# Swapping side chains on a minibinder for an ArsR family protein

The starting design is an 82-residue minibinder with two helices laid against its target, an ArsR family regulatory protein from Pseudomonadota. All the complexes here are models, so structures and binding outcomes alike are computed rather than measured.

Target sequence: MVNNNSPQLDALFQALSDPTRRSMLQALARQPLKVGELAAPFRMSLAAASKHIKVLEGAGLIRREVEGRTHTCHLKAAPMHAGLEWIRHYERFWNSRLDALEALLEADDAAPSIAPPTPTPPASPKRRKRKNKE

Starting design: SSLEEILKELKELLKKLRKQEKKAKRLIKILEKRIPEDDKEAREILKEMKEAMDKMFDIAIFMVEMAIAEVKKKIEEEEEAS

Structure prediction before any mutation:
């Protein structure tokens, strides 16, 4: 079965947690872009954009193509495909937990004593070590 | 399986995720009403849960939407090639 503590999934979910980085990936889905072109719509410095790009690159979501001094960023969708398997697993899990919580709240006879567990990235149900050691 | 079958499965997953998100938000609001206003610890826990939940649904929905767009593009390319 799939390993719940993959460091690649940790990096993926951390990279995707920021809405600016998600917007950058949407832009790259339309076409490859130079670093300056990728930064321009977000009103940020090239230094700030480079930090986002390094996070995306570390997660494997971007590949740089270098021709001379020109760096072009290309979308790499493969890590998101691995994340889809995780999403299918957790969709079924959350479906059952939300149904149970709803049933408790509809009974009106008891204060809910149980909140659903906070969903965390599969990076670490206890948090993160196993993804680094798969 | 065919790209169209994959697209159908992704759209169903997206629909399920959006329904779960709406349900989770509704249940969080019900819990907020049942926690005493002076129980600051329980309210902080619920706030943290809501934030984590919102983030996870945002990420999950984004990934499925990106996958749908990718599969739609591949279907268009196959139709133009034939």
């Amino acid at each position: 079965m799939v390993n719940n503590n993959s460091p690649q999934l940790d990096a993926l979910f951390q990279a995707l947690s920021d809405p600016t980085r998600r917007s950058m990936l949407q832009a790259l889905a339309r076409q490859p872009l130079k670093v300056g072109e990728l930064a321009a719509p977000f009103r940020m410095s090239l230094a700030a954009a480079s930090k986002h790009i390094k996070v995306l690159e570390g997660a494997g979501l971007i590949r740089r193509e270098v021709e001379g001094r020109t760096h072009t960023c290309h979308l790499k969708a493969a890590p998101m495909h691995a994340g889809l398997e995780w999403i299918r697993h957790y969709e079924r899990f959350w479906n059952s937990r939300l149904d149970a919580l709803e049933a408790l709240l509809e009974a009106d006879d008891a204060a809910p004593s149980i909140a659903p567990p906070t969903p965390t990235p599969p990076a670490s149900p206890k948090r993160r070590k196993r993804k680094n050691k798969e | 399986s065919s790209l169209e079958e994959i697209l159908k499965e992704l759209k169903e997953l997206l629909k399920k995720l959006r329904k779960q998100e709406k349900k989770a938000k509704r249940l969080i609001k019900i819990l907020e009403k049942r926690i005493p206003e002076d129980d600051k610890e329980a309210r902080e826990i619920l706030k943290e849960m809501k934030e984590a939940m919102d983030k996870m649904f945002d990420i999950a929905i984004f990934m499925v939407e990106m996958a749908i767009a990718e599969v739609k593009k591949k279907i268009e390319e196959e139709e133009e090639a034939s």

The binder's first helix runs along the target from Ile87 to Asp108, mixing hydrophobic packing with salt bridges. Its second covers a largely nonpolar surface around the target's Phe13, Leu16, Leu25, Met80 and Ile87. Each step alters the parent sequence, meaning the best design so far, and is judged against it. Swapped residues always belong to the binder, and their contact partners to the target.

## Isoleucine in place of Leu31

Leu31, on the first helix, rests against the target's Leu105. With isoleucine there, the predicted verdict is neutral, and the parent stays. Ile31 reaches the same leucine, so either branching pattern seems to serve.

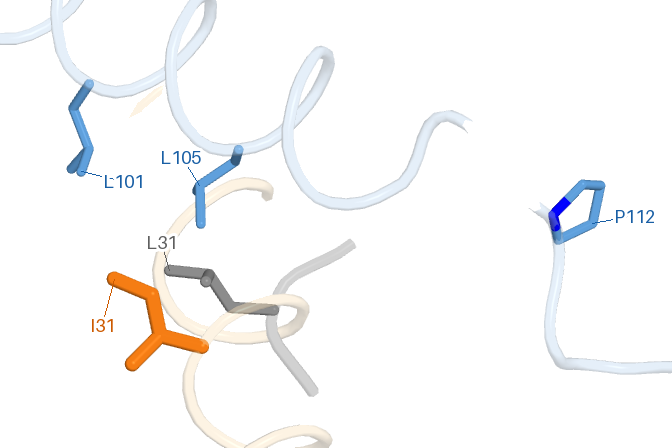
Isoleucine (orange) in place of Leu31 (gray), with the target's Leu101, Leu105 and Pro112 in blue. Here and below, any dashes link polar atoms that lie close in one sampled model; the description keeps to bonds found in a majority of the models.

## Methionine, serine and aspartate in place of Leu13, Leu17 and Ala24

Both leucines lie against the target's Ile87 and Glu91, while Ala24 meets Leu98. Modelled binding is far weaker, and the swaps are dropped.

Met13 shifts to Arg88, Ser17 has no steady partner, and Asp24 sets a charge against Leu98. The binder's Gln20 also loses its hydrogen bonds to Glu91. Stripping hydrophobic cover while crowding a carboxylate against leucine is plausibly costly, though the blame cannot be divided.

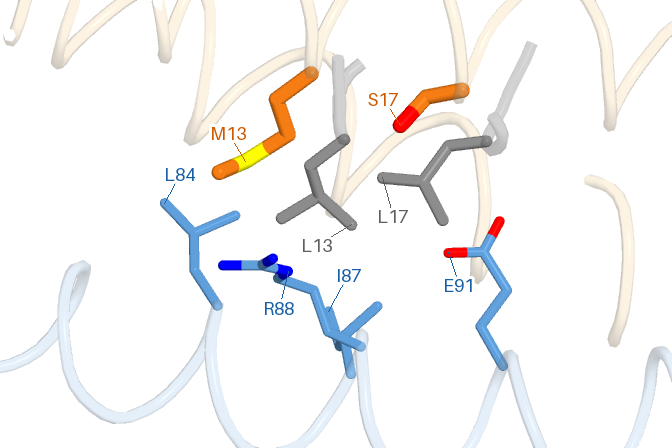
Methionine and serine in place of Leu13 and Leu17, near the target's Ile87, Arg88 and Glu91.

## Glycine, methionine and tyrosine in place of Ala24, Phe62 and Met63

Ala24 touches the target's Leu98, Phe62 spans Leu16, Arg22, Leu25 and Gln26, and Met63 nestles among Leu12, Phe13, Leu16, Met80, Gly83 and Ile87. This variant is expected to bind much less strongly and is discarded.

Gly24 only grazes Leu98, and Met62 keeps just Leu16 and Arg22. Tyr63 hydrogen-bonds to the backbone of Pro79 but leaves Leu12, Phe13 and Met80. Its rigid ring may fit poorly, and glycine tends to loosen a helix, so several causes are possible.

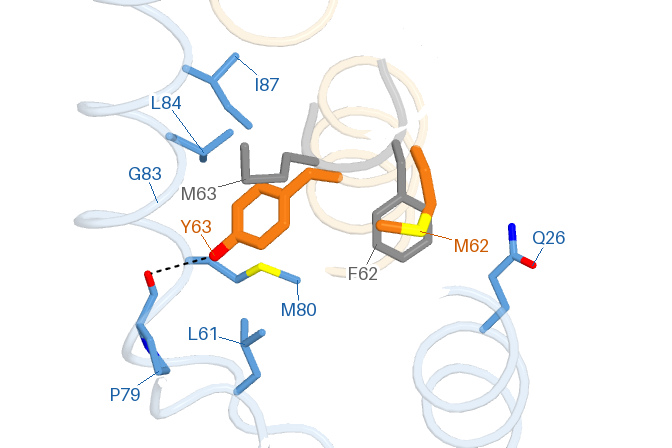
Tyrosine and methionine in place of Met63 and Phe62, near the target's Gln26, Pro79, Met80 and Ile87.

## Valine in place of Ala67

Ala67, on the second helix, touches the target's Leu84. The swap is predicted to be inconsequential, so alanine remains. Valine meets the same leucine, its extra bulk apparently finding room but no new partner.

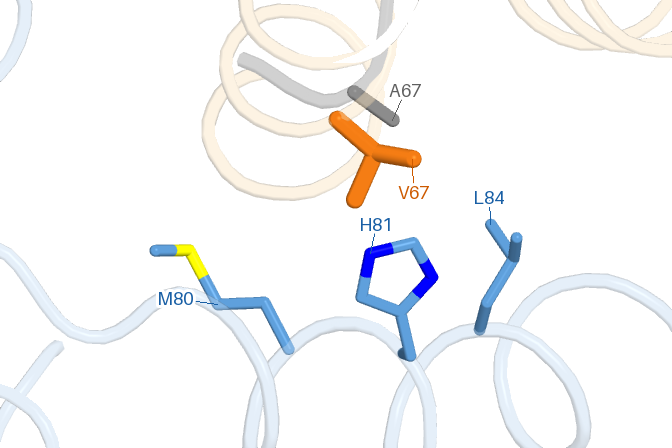
Valine in place of Ala67, beside the target's Met80, His81 and Leu84.

## Aspartate in place of Glu70

Glu70 hydrogen-bonds to the target's His81 at the far end of the second helix's footprint. Predicted binding improves, and this becomes the parent sequence.

Asp70 keeps the bond and adds contact with Ala77. The binder's Leu10, Phe57 and Phe62 also pick up Leu84, Tyr90 and Met80, respectively. A shorter tether for the same carboxylate may let the helices settle more snugly.

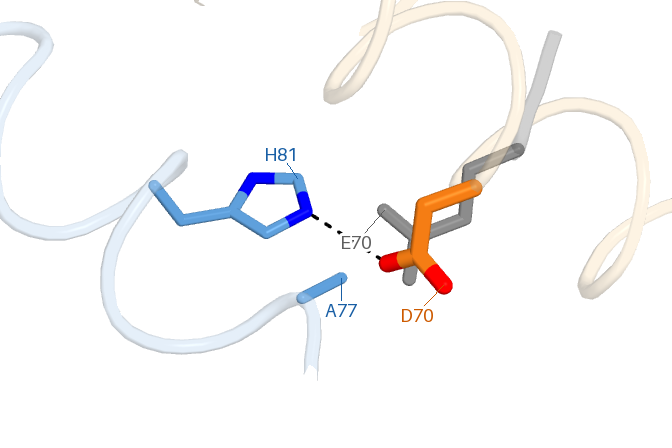
Aspartate in place of Glu70, with the target's Ala77 and His81.

## Serine, valine and arginine in place of Lys23, Ile59 and Lys73

Lys23 forms salt bridges with the target's Asp99 and Glu102, Ile59 covers Phe13, Leu16 and Ser17, and Lys73 has no steady partner. The models suggest this variant binds less strongly, so it is left behind.

Ser23 touches Leu98 and hydrogen-bonds to Asp99, Val59 no longer reaches Ser17, and Arg73 stays unengaged. Removing a positive charge from an acidic patch is a likely cost, perhaps compounded by the smaller valine.

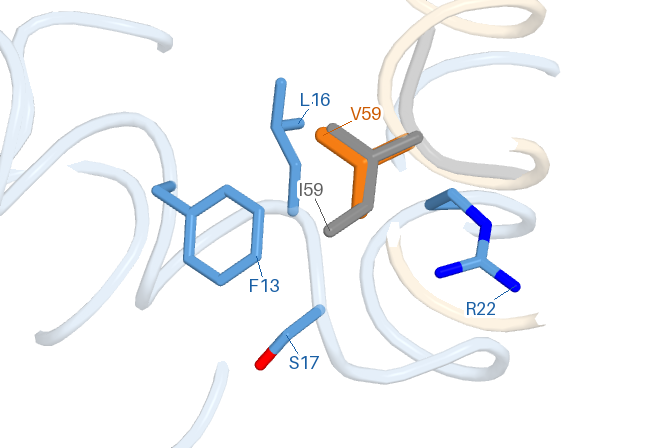
Valine in place of Ile59, near the target's Phe13, Leu16 and Ser17.

## Valine, alanine and isoleucine in place of Lys16, Leu27 and Ala67

Lys16 leans on the target's Glu91, Leu27 contacts Leu98, Leu101, Glu102 and Leu105, and Ala67 meets Leu84. The computed effect is negligible, and the parent is retained.

Val16 still touches Glu91. Ala27 keeps only Leu101, whereas Ile67 spreads across Met80, His81 and Leu84. A gain on one helix may offset a loss on the other, or neither may matter much.

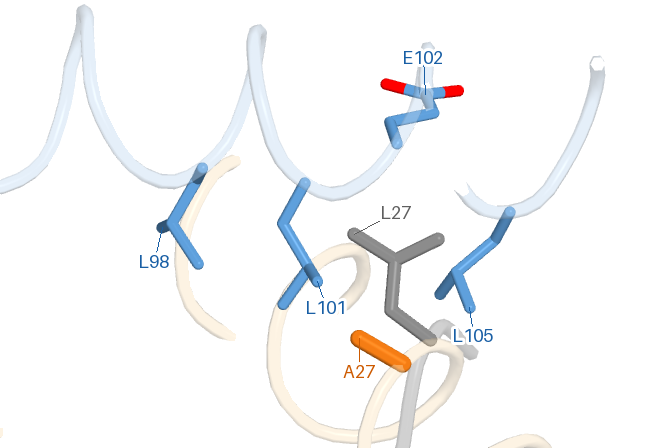
Alanine in place of Leu27, facing the target's Leu98, Leu101, Glu102 and Leu105.

## Aspartate, asparagine and tyrosine in place of Arg26, Leu27 and Phe57

Arg26 pairs with the target's Glu102, Leu27 sits among the neighboring leucines, and Phe57 lies against Tyr90. Predicted binding weakens, and none of these swaps is kept.

Asp26 loses the salt bridge, Asn27 makes only glancing contacts, and Tyr57 moves to Trp94, forming a hydrogen bond. Since alanine at 27 was tolerated, lost bulk is an incomplete explanation. A negative charge near Glu102 and an amide facing leucines are likelier culprits.

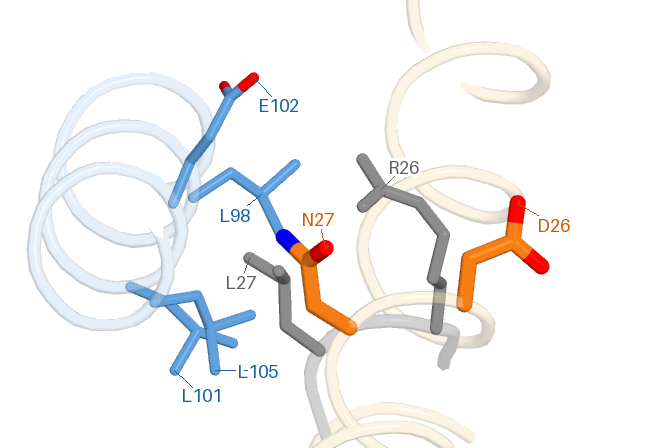
Asparagine and aspartate in place of Leu27 and Arg26, near the target's Leu98, Leu101, Glu102 and Leu105.

## Asparagine in place of both Gln20 and Phe57

Gln20 hydrogen-bonds to the backbone and side chain of the target's Glu91 and touches Asn95, while Phe57 contacts Tyr90. This variant is expected to bind more strongly and takes over as parent.

Asn20 retains the backbone bond and lies against Asn95 and Leu98. Asn57 hydrogen-bonds to Tyr90, and the binder's Met53 gains Trp94. Short amides seem to suit these polar groups, though either swap could be responsible.

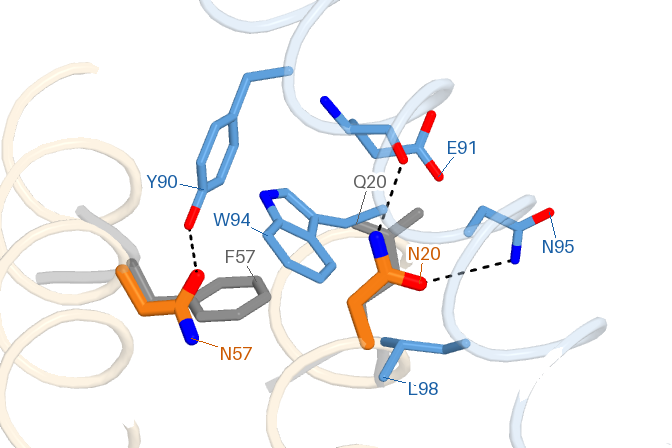
Asparagine in place of Gln20 and Phe57, near the target's Tyr90, Glu91, Asn95 and Leu98.

## Asparagine in place of Leu10

Leu10, early in the first helix, touches the target's Leu84. The predicted verdict is no real difference, so leucine stays. Asn10 hydrogen-bonds to Arg88 instead, while the binder's Met63 and Val64 take up contact with Leu84, which may make the leucine dispensable.

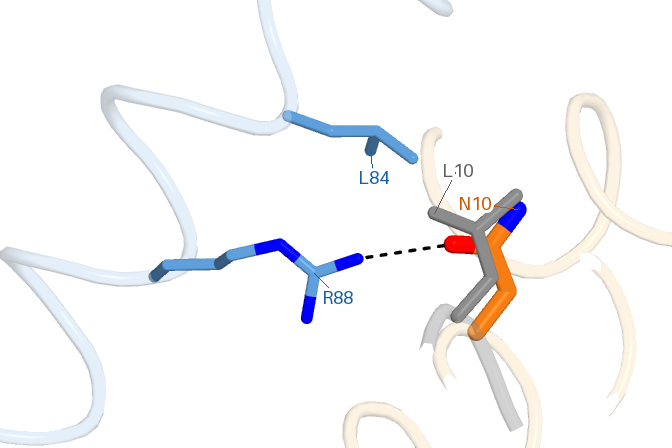
Asparagine in place of Leu10, with the target's Leu84 and Arg88.

## Isoleucine and lysine in place of Leu10 and Asp70

Leu10 meets the target's Leu84, and Asp70 touches Ala77 and bonds to His81. Modelled binding falls below the parent's, and the pair is rejected.

Ile10 only brushes Arg88. Lys70 still lies against Ala77 and His81 but makes no hydrogen bond. With position 10 having accepted asparagine, suspicion falls mainly on the lysine, which cannot accept a bond from histidine as a carboxylate can.

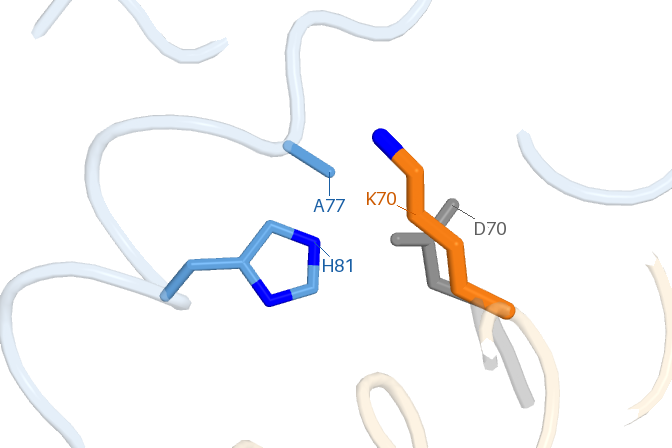
Lysine in place of Asp70, beside the target's Ala77 and His81.

## Arginine, valine and valine in place of Lys22, Ala60 and Met63

Lys22 has no steady partner, Ala60 touches the target's Ile87 and Tyr90, and Met63 reaches into the hollow lined by Phe13, Leu16, Met80 and Ile87. The variant is predicted to bind more tightly and becomes the parent sequence.

Arg22 remains unengaged, Val60 keeps alanine's partners, and Val63 touches only Met80 and Ile87. The contacts do not explain the gain. Positions 60 and 63 are a helical turn apart, so enlarging one while shrinking the other may improve the fit around Ile87.

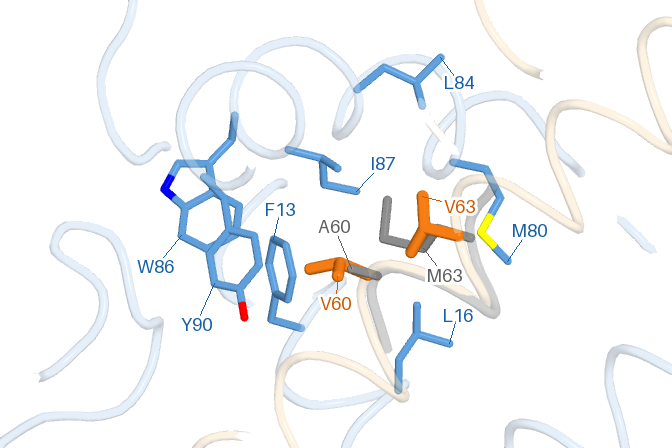
Valine in place of Met63 and Ala60, near the target's Phe13, Met80, Ile87 and Tyr90.

## Alanine and glycine in place of Leu10 and Lys16

Leu10 rests on the target's Leu84, and Lys16 on Glu91. The swaps are computed to have little effect, and the parent stands. Ala10 loses steady contact and Gly16 scarcely reaches Glu91, suggesting that both positions are peripheral.

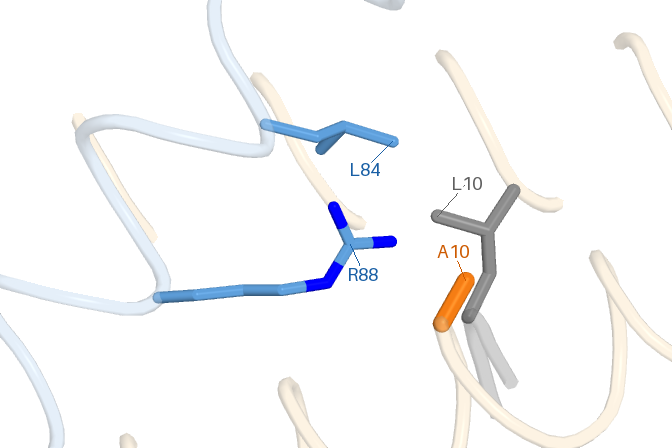
Alanine in place of Leu10, near the target's Leu84 and Arg88.

## Isoleucine in place of Phe62

Phe62 now spans the target's Leu16, Arg22, Leu25, Gln26 and Met80. Predicted binding is weaker with isoleucine, so phenylalanine stays.

Ile62 retains only Arg22. This swap stands alone, and it suggests that hydrophobicity is not enough here: the patch seems to need the ring's reach and breadth, which methionine also failed to reproduce.

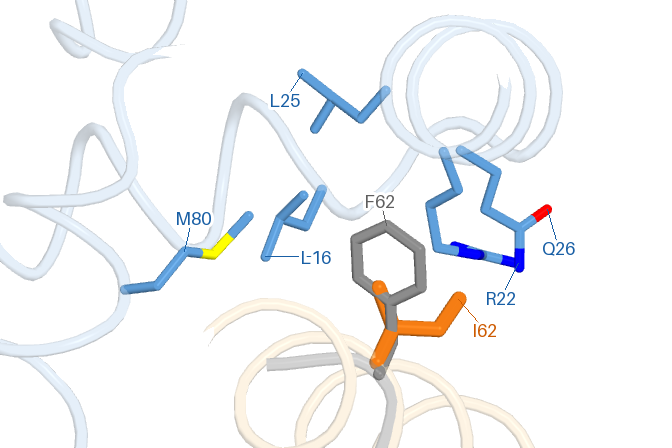
Isoleucine in place of Phe62, with the target's Leu16, Arg22, Leu25, Gln26 and Met80.

## Alanine in place of Leu10

Here the leucine touching the target's Leu84 is changed by itself. The variant is expected to bind about as strongly as the parent, which is kept. Ala10 again finds no steady partner, while the binder's Val64 picks up Leu84, perhaps covering the loss.

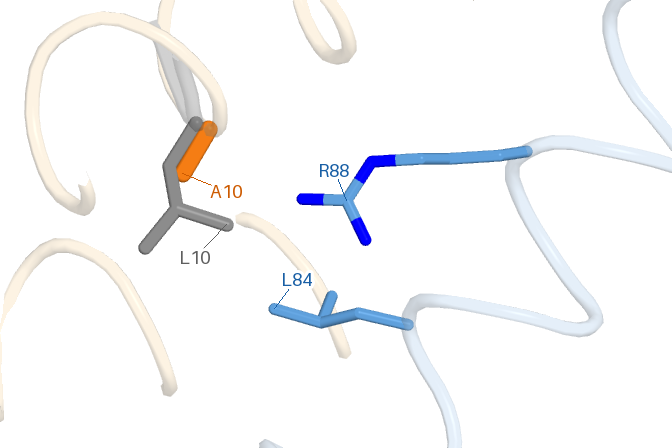
Alanine alone in place of Leu10, beside the target's Leu84 and Arg88.

## Lysine, leucine and proline in place of Arg18, Met49 and Val63

Arg18 and Met49 have no steady partners, while Val63 contacts the target's Met80 and Ile87. The predicted verdict is detrimental, and the swaps are dropped.

Lys18 and Leu49 stay unengaged. Pro63 keeps valine's partners and adds Leu16, but the binder's Met53 and Ala67 lose Trp94 and Leu84, respectively. Proline cannot donate a backbone hydrogen bond, so a distorted second helix is the likeliest cause.

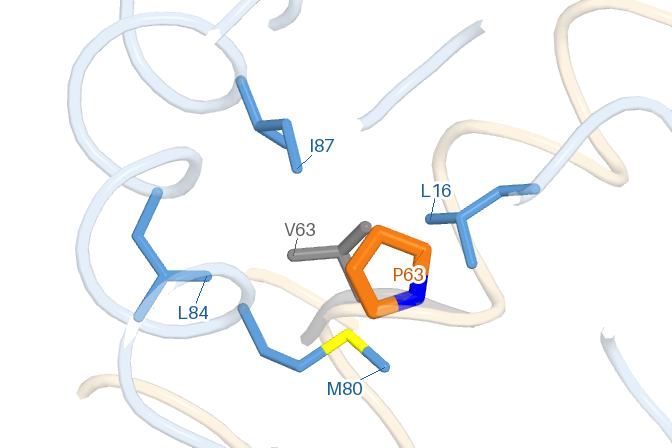
Proline in place of Val63, among the target's Leu16, Met80, Leu84 and Ile87.

## What this target wants from a binder

The best design carries Asn20, Arg22, Asn57, Val60, Val63 and Asp70. It is predicted to bind far better than the starting design, with a confidently modelled interface.

Final design: SSLEEILKELKELLKKLRKNERKAKRLIKILEKRIPEDDKEAREILKEMKEAMDKMNDIVIFVVEMAIADVKKKIEEEEEAS

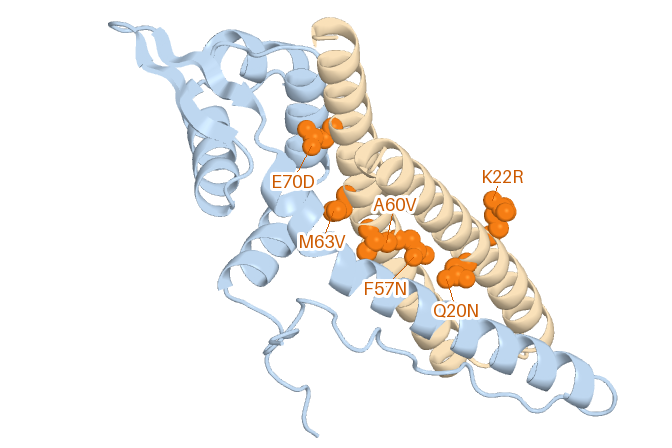
The whole final complex, with the target pale blue, the binder pale orange and side chains that differ from the start as orange spheres.

On the binder's second helix, the predictions favor a broad aromatic ring at 62, over the target's Leu16 and Leu25, and a short carboxylate at 70, facing His81. Single swaps support both. Combined swaps point to valines at 60 and 63 around the target's Ile87, and to asparagines at 20 and 57, bonding to the target's Glu91 backbone and Tyr90.

On the first helix, they favor keeping leucines at 13 and 17, alanine at 24, a nonpolar residue at 27, and positive charges at 23 and 26 opposite the target's Asp99 and Glu102, although this evidence also comes from combined swaps. Binder positions 10, 16, 31 and 67 appear forgiving of the residues tried.

The models argue against shrinking the ring at 62 and, less directly, against lysine at 70, tyrosine or proline at 63, and aspartate facing the target's leucines or its acidic patch.